Interviewer: What is the target, and where does the binder sit?

Designer: It is an ATP-dependent DNA helicase from Linum, possibly just one domain. A 64-residue minibinder sits against a patch of its strands and loops.

Interviewer: The target sequence is: MSTYLVERAILAPHNDTVAAINNYVLGLFPGEEVSYFSSDSLEIDAKNQHVEEGDYTVEFLNSLKIGNFPKHELKLKLGCPVILLRNLDQSTGLCNGTRMIVKRLGKWFVEVQILTGTHVGDTVFLPRLSLSVHYKSLNSTLVRRQYPIALSYAMTINKSQGQTLNHVGICLQRQVFSHGQLYVAMSRVTSERGLKILCCDSQGKPVKTMQNIVFTEIFE

The starting binder is: MELLLEVDVSNVDSEEARVVDGDLIYQFHRKDGTSIIVTLPAGRTFAIKRGDVWRFYRYDPSLN

Predicted complex (target, then binder):
């Protein structure tokens, strides 16, 4: 159902909430779950006088939660939506934020199909890439060999900028949204009928009671 | 973005990839029973299929 997933997303204010929702929704869908583990190392700057190679473990690096960076354990299923986390090639539509759907889960590659932009339908074969991010606590560069994607059943409101969605669920765990975040979320929806507001527990599960929050001034 | 090579897959039945000693090896199985082998450094490339052509590109982290 690639058309269904292209037009829909759950928006949430915080990365922890997004992660919980993505994990929960993935568990609801049928099919075998495949886990892809990263290989992590730290590149220590010679000028970083108080950090040595023995000051960290691989388990510590694996545990790091870093925005816009793939997880150590990436869990996927066939047909799940993913979002690209790095600019690979703008001329072919492979930009940070490009939405894609998983078509094949190989041992050494993930085959995806582009869902957004000017190259919808193109097939991409992604192996693990050596991805880097600066880690401030150690003033060092984390290098993670992983697929440059994340589940995108849910995304943060800020990450949704530039996306157009027909149907948006807004997950309010503790109703911690700024007016700016709500405005961005509302601007992604083509009509009020495409907007649903959800309440989720701390594990990303929807609660049975739906909170009906009306933001009529935004639609006026 | 650096294009490294192209492979015509019009006569290819299947493809697979594996990592051996730091190399990413793609094998394309042609309909006539022969194979095309592409070997690239692991962690530094990706591929795009459009129509009957696979194109292999170098990943350039400076784009981020």
């Amino acid at each position: 159902m690639s058309t269904y997933l292209v037009e829909r997303a759950i928006l949430a204010p915080h990365n922890d909430t997004v992660a919980a929702i993505n994990n929960y929704v993935l568990g609801l869908f049928p099919g075998e779950e495949v886990s892809y583990f990263s290989s992590d190392s730290l590149e220590i700057d010679a000028k970083n006088q108080h950090v040595e190679e023995g000051d960290y473990t691989v388990e510590f690096l694996n545990s790091l939660k870093i925005g816009n960076f793939p997880k150590h354990e990436l869990k996927l299923k066939l047909g799940c939506p993913v979002i690209l986390l790095r600019n690979l090639d703008q001329s072919t539509g492979l930009c940070n934020g490009t939405r894609m759907i998983v078509k094949r889960l190989g041992k050494w590659f993930v085959e995806v199909q582009i869902l957004t932009g000017t190259h919808v339908g193109d097939t991409v074969f992604l192996p693990r890439l050596s991805l880097s991010v600066h880690y401030k606590s150690l003033n060092s560069t984390l290098v993670r060999r992983q697929y440059p994607i994340a589940l995108s059943y849910a995304m943060t409101i800020n990450k949704s900028q530039g996306q157009t969605l027909n149907h948006v669920g807004i997950c309010l765990q503790r109703q911690v949204f700024s007016h700016g975040q709500l405005y961005v979320a509302m601007s992604r929806v083509t009509s009020e009928r495409g907007l649903k507001i959800l309440c989720c527990d701390s594990q990303g599960k929807p609660v049975k009671t739906m909170q009906n929050i009306v933001f009529t001034e935004i639609f006026e | 973005m650096e294009l490294l090579l192209e492979v015509d897959v019009s006569n290819v039945d299947s493809e697979e990839a594996r990592v051996v000693d730091g190399d990413l090896i793609y094998q394309f199985h042609r309909k006539d029973g022969t194979s095309i082998i592409v070997t690239l450094p692991a962690g530094r490339t990706f591929a795009i299929k459009r129509g009957d052509v696979w194109r292999f590109y170098r990943y350039d982290p400076s784009l981020n």

What is our evidence?

Designer: Both the structures and the changes in binding are computed, not measured.

Interviewer: What does the binder mutation I48H do?

Designer: Predicted affinity falls. On binder strand 5, I48 rests against target T92, L94 and V124. Histidine keeps T92 and hydrogen-bonds to target D122, but the other nonpolar contacts go, as does binder R50's salt bridge to D122. The new bond probably cannot repay those losses.

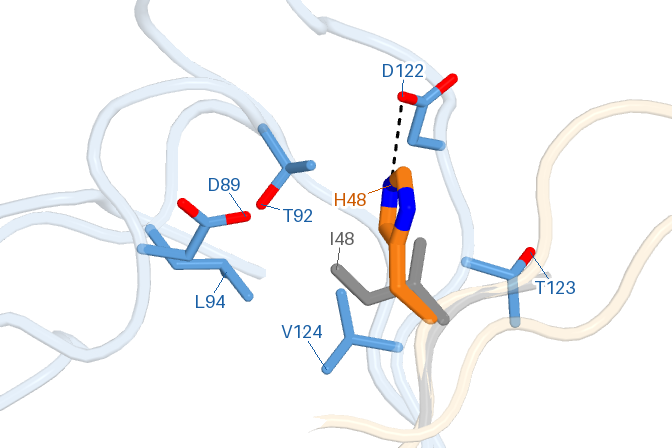
I48H, with the old side chain gray, the new one orange, and target D89, T92, L94, D122, T123 and V124 blue. Only one of the repeated predictions is pictured each time, with dashes for its possible hydrogen bonds; the description keeps to bonds found in a majority of the models.

Interviewer: And E15Q, on strand 2?

Designer: It is inferior by the score. Glutamate forms a salt bridge with target R104, while neutral glutamine only grazes target R104 and F125. Losing that attraction seems to outweigh any relief from repulsion by nearby target E111.

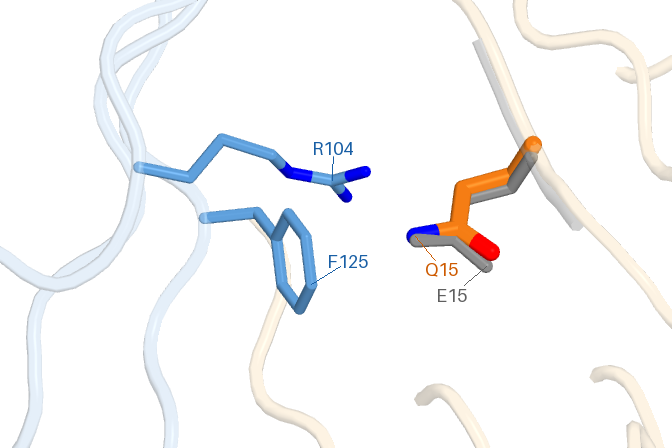
E15Q beside target R104 and F125.

Interviewer: What about Y26K, on strand 3?

Designer: Predicted affinity rises, making this the current lead. Tyrosine hardly reaches target P127, whereas lysine lies against target F125, as binder A17, L24 and A47 now do too. Fuller coverage of that aromatic ring may explain the gain, even though binder E15 loses its salt bridge.

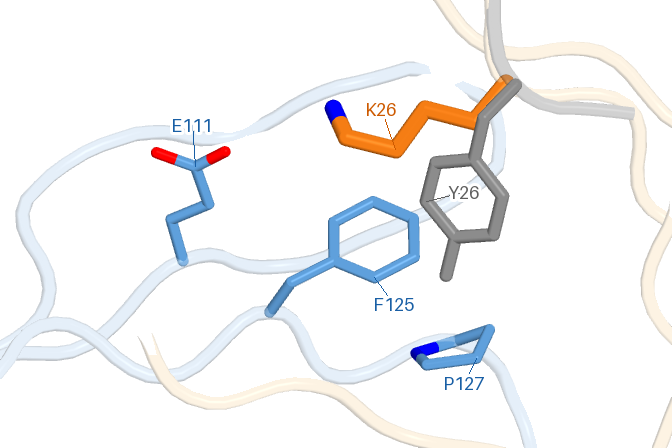
Y26K with target E111, F125 and P127.

Interviewer: How does T45S fare, on strand 5?

Designer: It is computed to be unfavorable. Either side chain only brushes target P127 and L129, while target F125 trades binder A17 for L40. The contacts explain little, though threonine generally suits strands better than serine.

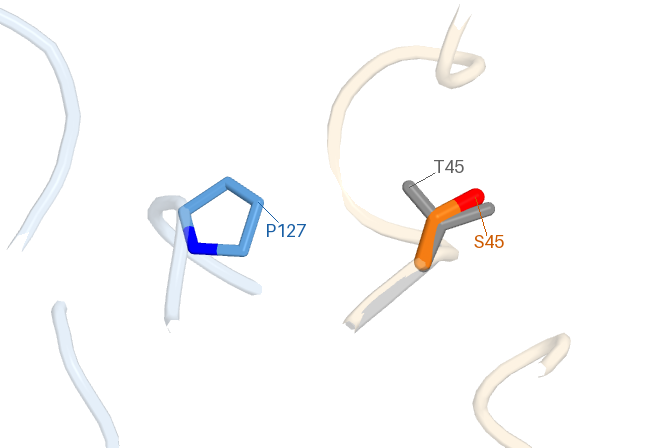
T45S near target P127.

Interviewer: And R44Y, in the adjoining loop?

Designer: Predicted affinity falls sharply. Arginine has only a glancing contact with target L129, yet the tyrosine design cannot be placed reliably on the target, so its contacts offer no explanation.

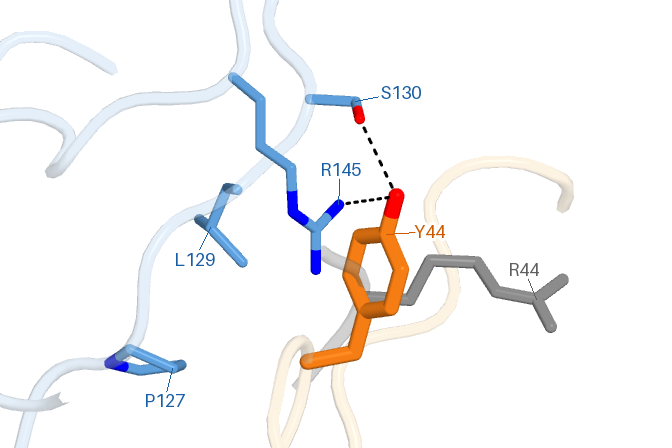
R44Y with target P127, L129, S130 and R145.

Interviewer: What happens with R18Y, on strand 2?

Designer: Predicted affinity is essentially unchanged, and the current lead stays. Tyrosine touches target W108 less than arginine does. Binder L24 picks up W108 while binder A47 loses its packing against target F125, so the changes may cancel.

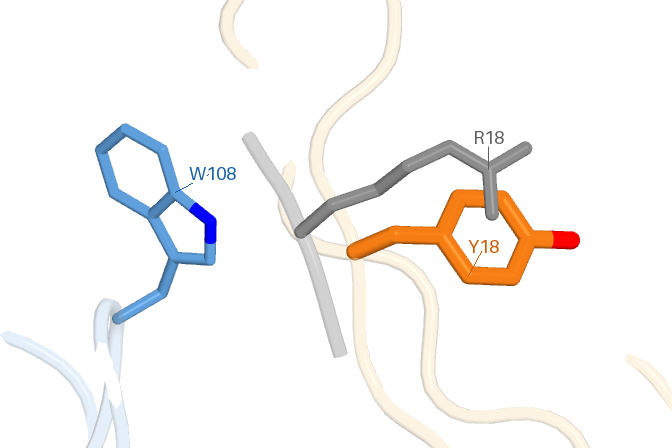
R18Y beside target W108.

Interviewer: How about I48M?

Designer: Predicted affinity decreases. In the current lead, isoleucine sits against target L94, and methionine also reaches target T92 and V124. Wider contact does not explain a loss; perhaps this strand prefers a stiffer, branched side chain.

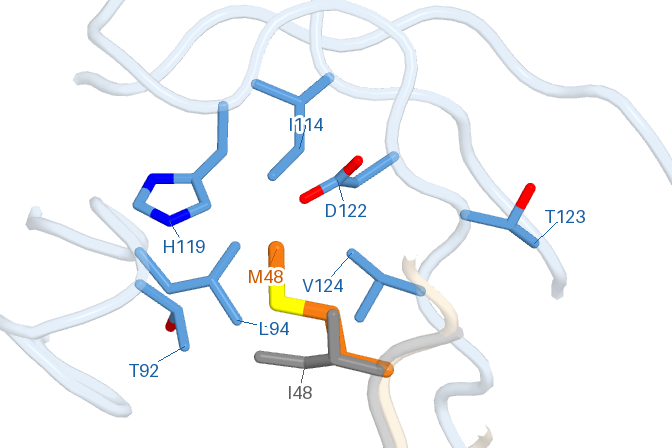
I48M amid target T92, L94, I114, H119, D122, T123 and V124.

Interviewer: What does H29F/K31R/T39V do?

Designer: That design is far inferior by the score. These positions, in strand 3, a loop and strand 4, make no lasting target contact before or after. The binder shifts, and its L40 meets target F125. An indirect effect through the fold is plausible, but no single mutation can be blamed.

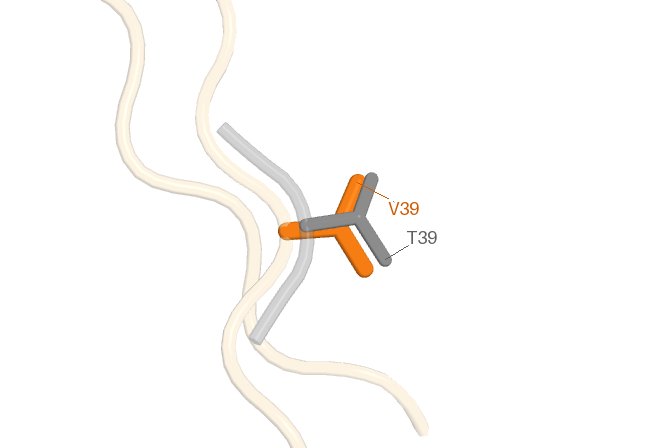
T39V, with no target residue close enough to draw.

Interviewer: And A47G, on strand 5?

Designer: It is computed to be unfavorable. The backbone hydrogen bond to target F125 survives, but removing alanine's methyl group ends its packing against that residue, which may be the cost.

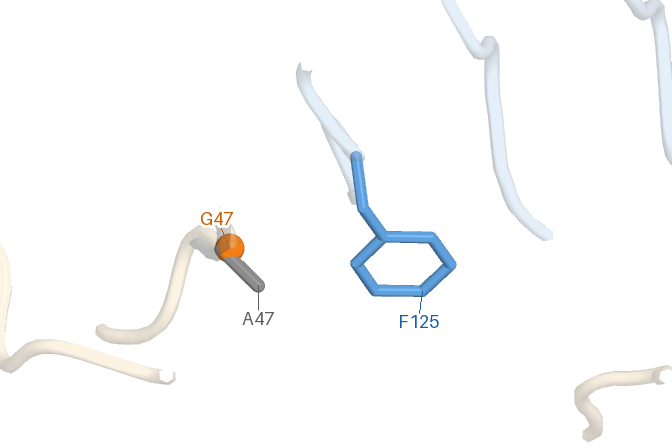
A47G beside target F125.

Interviewer: What about M1Q/W54N/D60Y?

Designer: Predicted affinity decreases steeply, and no dependable binding arrangement emerges. Beforehand, binder M1 touches target D89, binder loop residue D60 has no stable contact, and W54, on binder strand 6, covers target E111, T123 and F125. Losing that broad ring is a reasonable suspect, though this design does not isolate it.

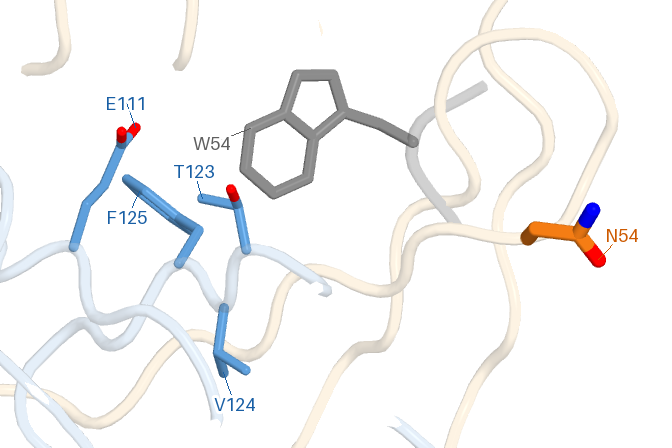
W54N, overlaid on the earlier design's pose, with target E111, T123, V124 and F125.

Interviewer: And M1Q/T45S/A47G?

Designer: It is superior by the score and becomes the current lead. At the binder's tip, Q1 keeps methionine's contact with target D89, hydrogen-bonds to target L88's backbone, and bonds to D89 through its own backbone. Binder S45 still skims target P127 and L129, while binder G47 keeps only the backbone bond to target F125. Binder E15 regains its salt bridge, although some contacts elsewhere disappear. Since T45S and A47G each lose alone, glutamine's polar bonds may be compensating, but the gain belongs to the combination.

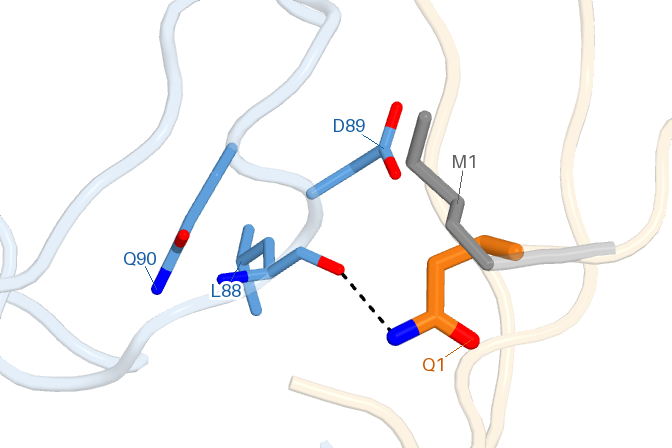
M1Q with target L88, D89 and Q90.

Interviewer: How does R18Y/Q27E/R44Y fare?

Designer: It is computed to be strongly unfavorable, with no trustworthy placement. In the current lead, binder R18 and R44 merely graze target W108 and L129, respectively, and Q27, on binder strand 3, has no regular partner. The binder becomes more negative, but the contacts do not reveal a cause.

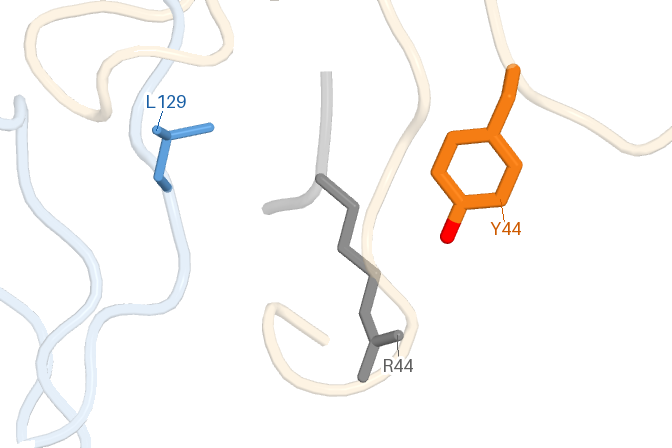
R44Y, with the variant overlaid on the earlier design's pose, near target L129.

Interviewer: What about R44Y alone on the current lead?

Designer: Predicted affinity falls. Instead of brushing target L129, the position hydrogen-bonds to target R145, but the binder sits differently. That bond apparently comes within a less favorable overall arrangement.

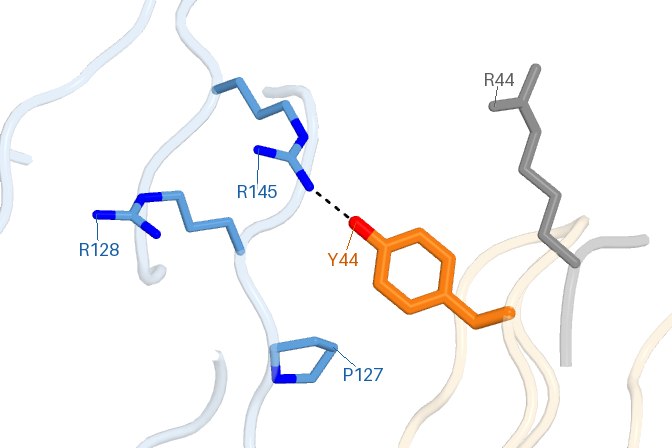
R44Y, with the old binder overlaid on the new pose, near target P127, R128 and R145.

Interviewer: And L5A, on strand 1?

Designer: Predicted affinity increases, and this becomes the current lead. Neither leucine nor alanine consistently touches the target, although binder K49 now nestles against target T123. The smaller side chain might let the binder settle differently, but the contacts leave that uncertain.

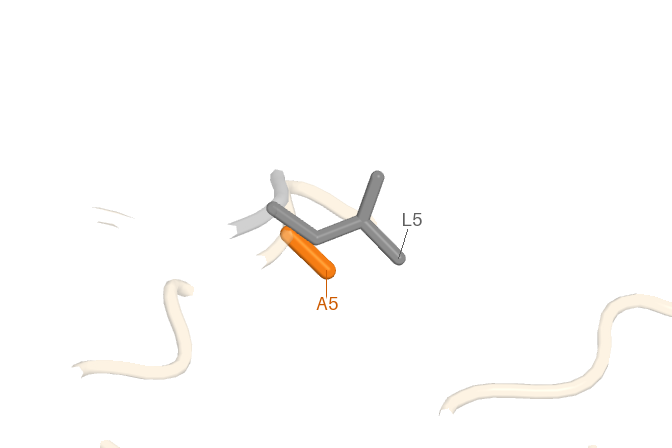
L5A, with no target residue near enough to show.

Interviewer: What does G47L do?

Designer: By the score, it is far inferior. Leucine keeps the backbone bond to target F125 and adds packing there, but binder L40 loses F125 and binder E15 loses its salt bridge to target R104. Alanine beats glycine here in isolation, so the likely trouble is leucine's bulk rather than having a side chain at all.

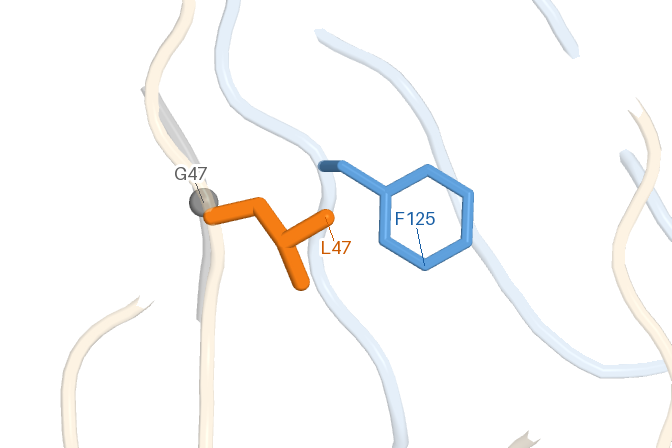
G47L beside target F125.

Interviewer: And R44Y, now with L5A present?

Designer: Predicted affinity holds about level, so the current lead keeps arginine. Tyrosine replaces the faint contact with target L129 by packing against and hydrogen-bonding to target S130. Binder L24 and L40 lose target W108 and F125, respectively, perhaps offsetting that. The same mutation can fare very differently as its background changes.

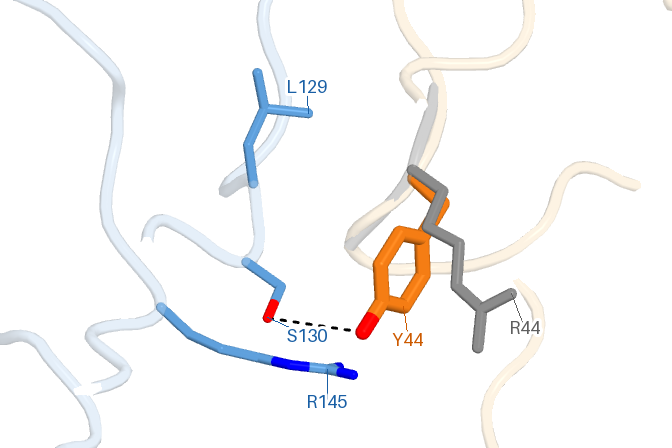
R44Y with target L129, S130 and R145.

Interviewer: How about G43E/I48V/Y59L?

Designer: That design is inferior by the score. Binder loop position 43 exchanges its backbone bond to target S130 for contact with target R128 and a salt bridge to target R145. Valine keeps target T92 but swaps target L94 for D122. In another binder loop, L59 retains target L88 but loses L129. Reduced backbone pairing and nonpolar contact may outweigh the new charge pair, though the mutations cannot be separated.

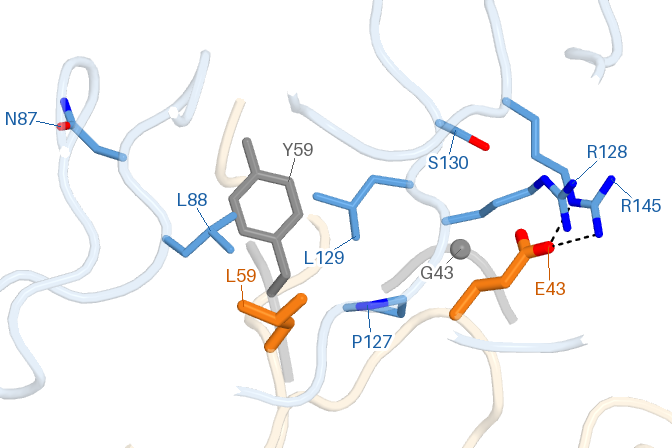
G43E/Y59L with target N87, L88, P127, R128, L129, S130 and R145.

Interviewer: Which design is best overall?

Designer: The one carrying M1Q/L5A/Y26K/T45S/A47G. Its predicted affinity is far above the starting binder's, and its interface is modelled with confidence. Its sequence is: QELLAEVDVSNVDSEEARVVDGDLIKQFHRKDGTSIIVTLPAGRSFGIKRGDVWRFYRYDPSLN

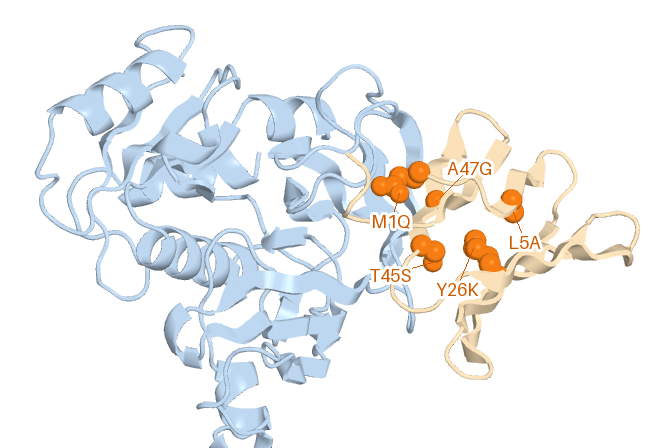
The final complex, with the target pale blue, the binder pale orange, and side chains that differ from the start as orange spheres.

Interviewer: What does this target want from a binder?

Designer: The predictions favor backbone pairing, with binder G47 and K49 bonded to target F125 and T123, and binder G43 to target S130. They also favor surrounding target F125 with nonpolar surface, supplied by binder L24, L40, W54, F56 and probably the hydrocarbon stem of K26.

Binder F46, I48 and Y59 cover the target's L88, L94 and L129, with isoleucine preferred over histidine or methionine at 48. Polar partners complete the interface: binder Q1 with target L88's backbone, binder E15 with target R104, and binder R50 with target D122.

The predictions favor small residues at binder positions 5 and 47, and argue against leucine at 47, neutralizing E15 with glutamine, or making T45S or A47G alone. Tyrosine at 44 is neutral at best. An added contact is no reason to keep a mutation when predicted affinity falls across the interface as a whole.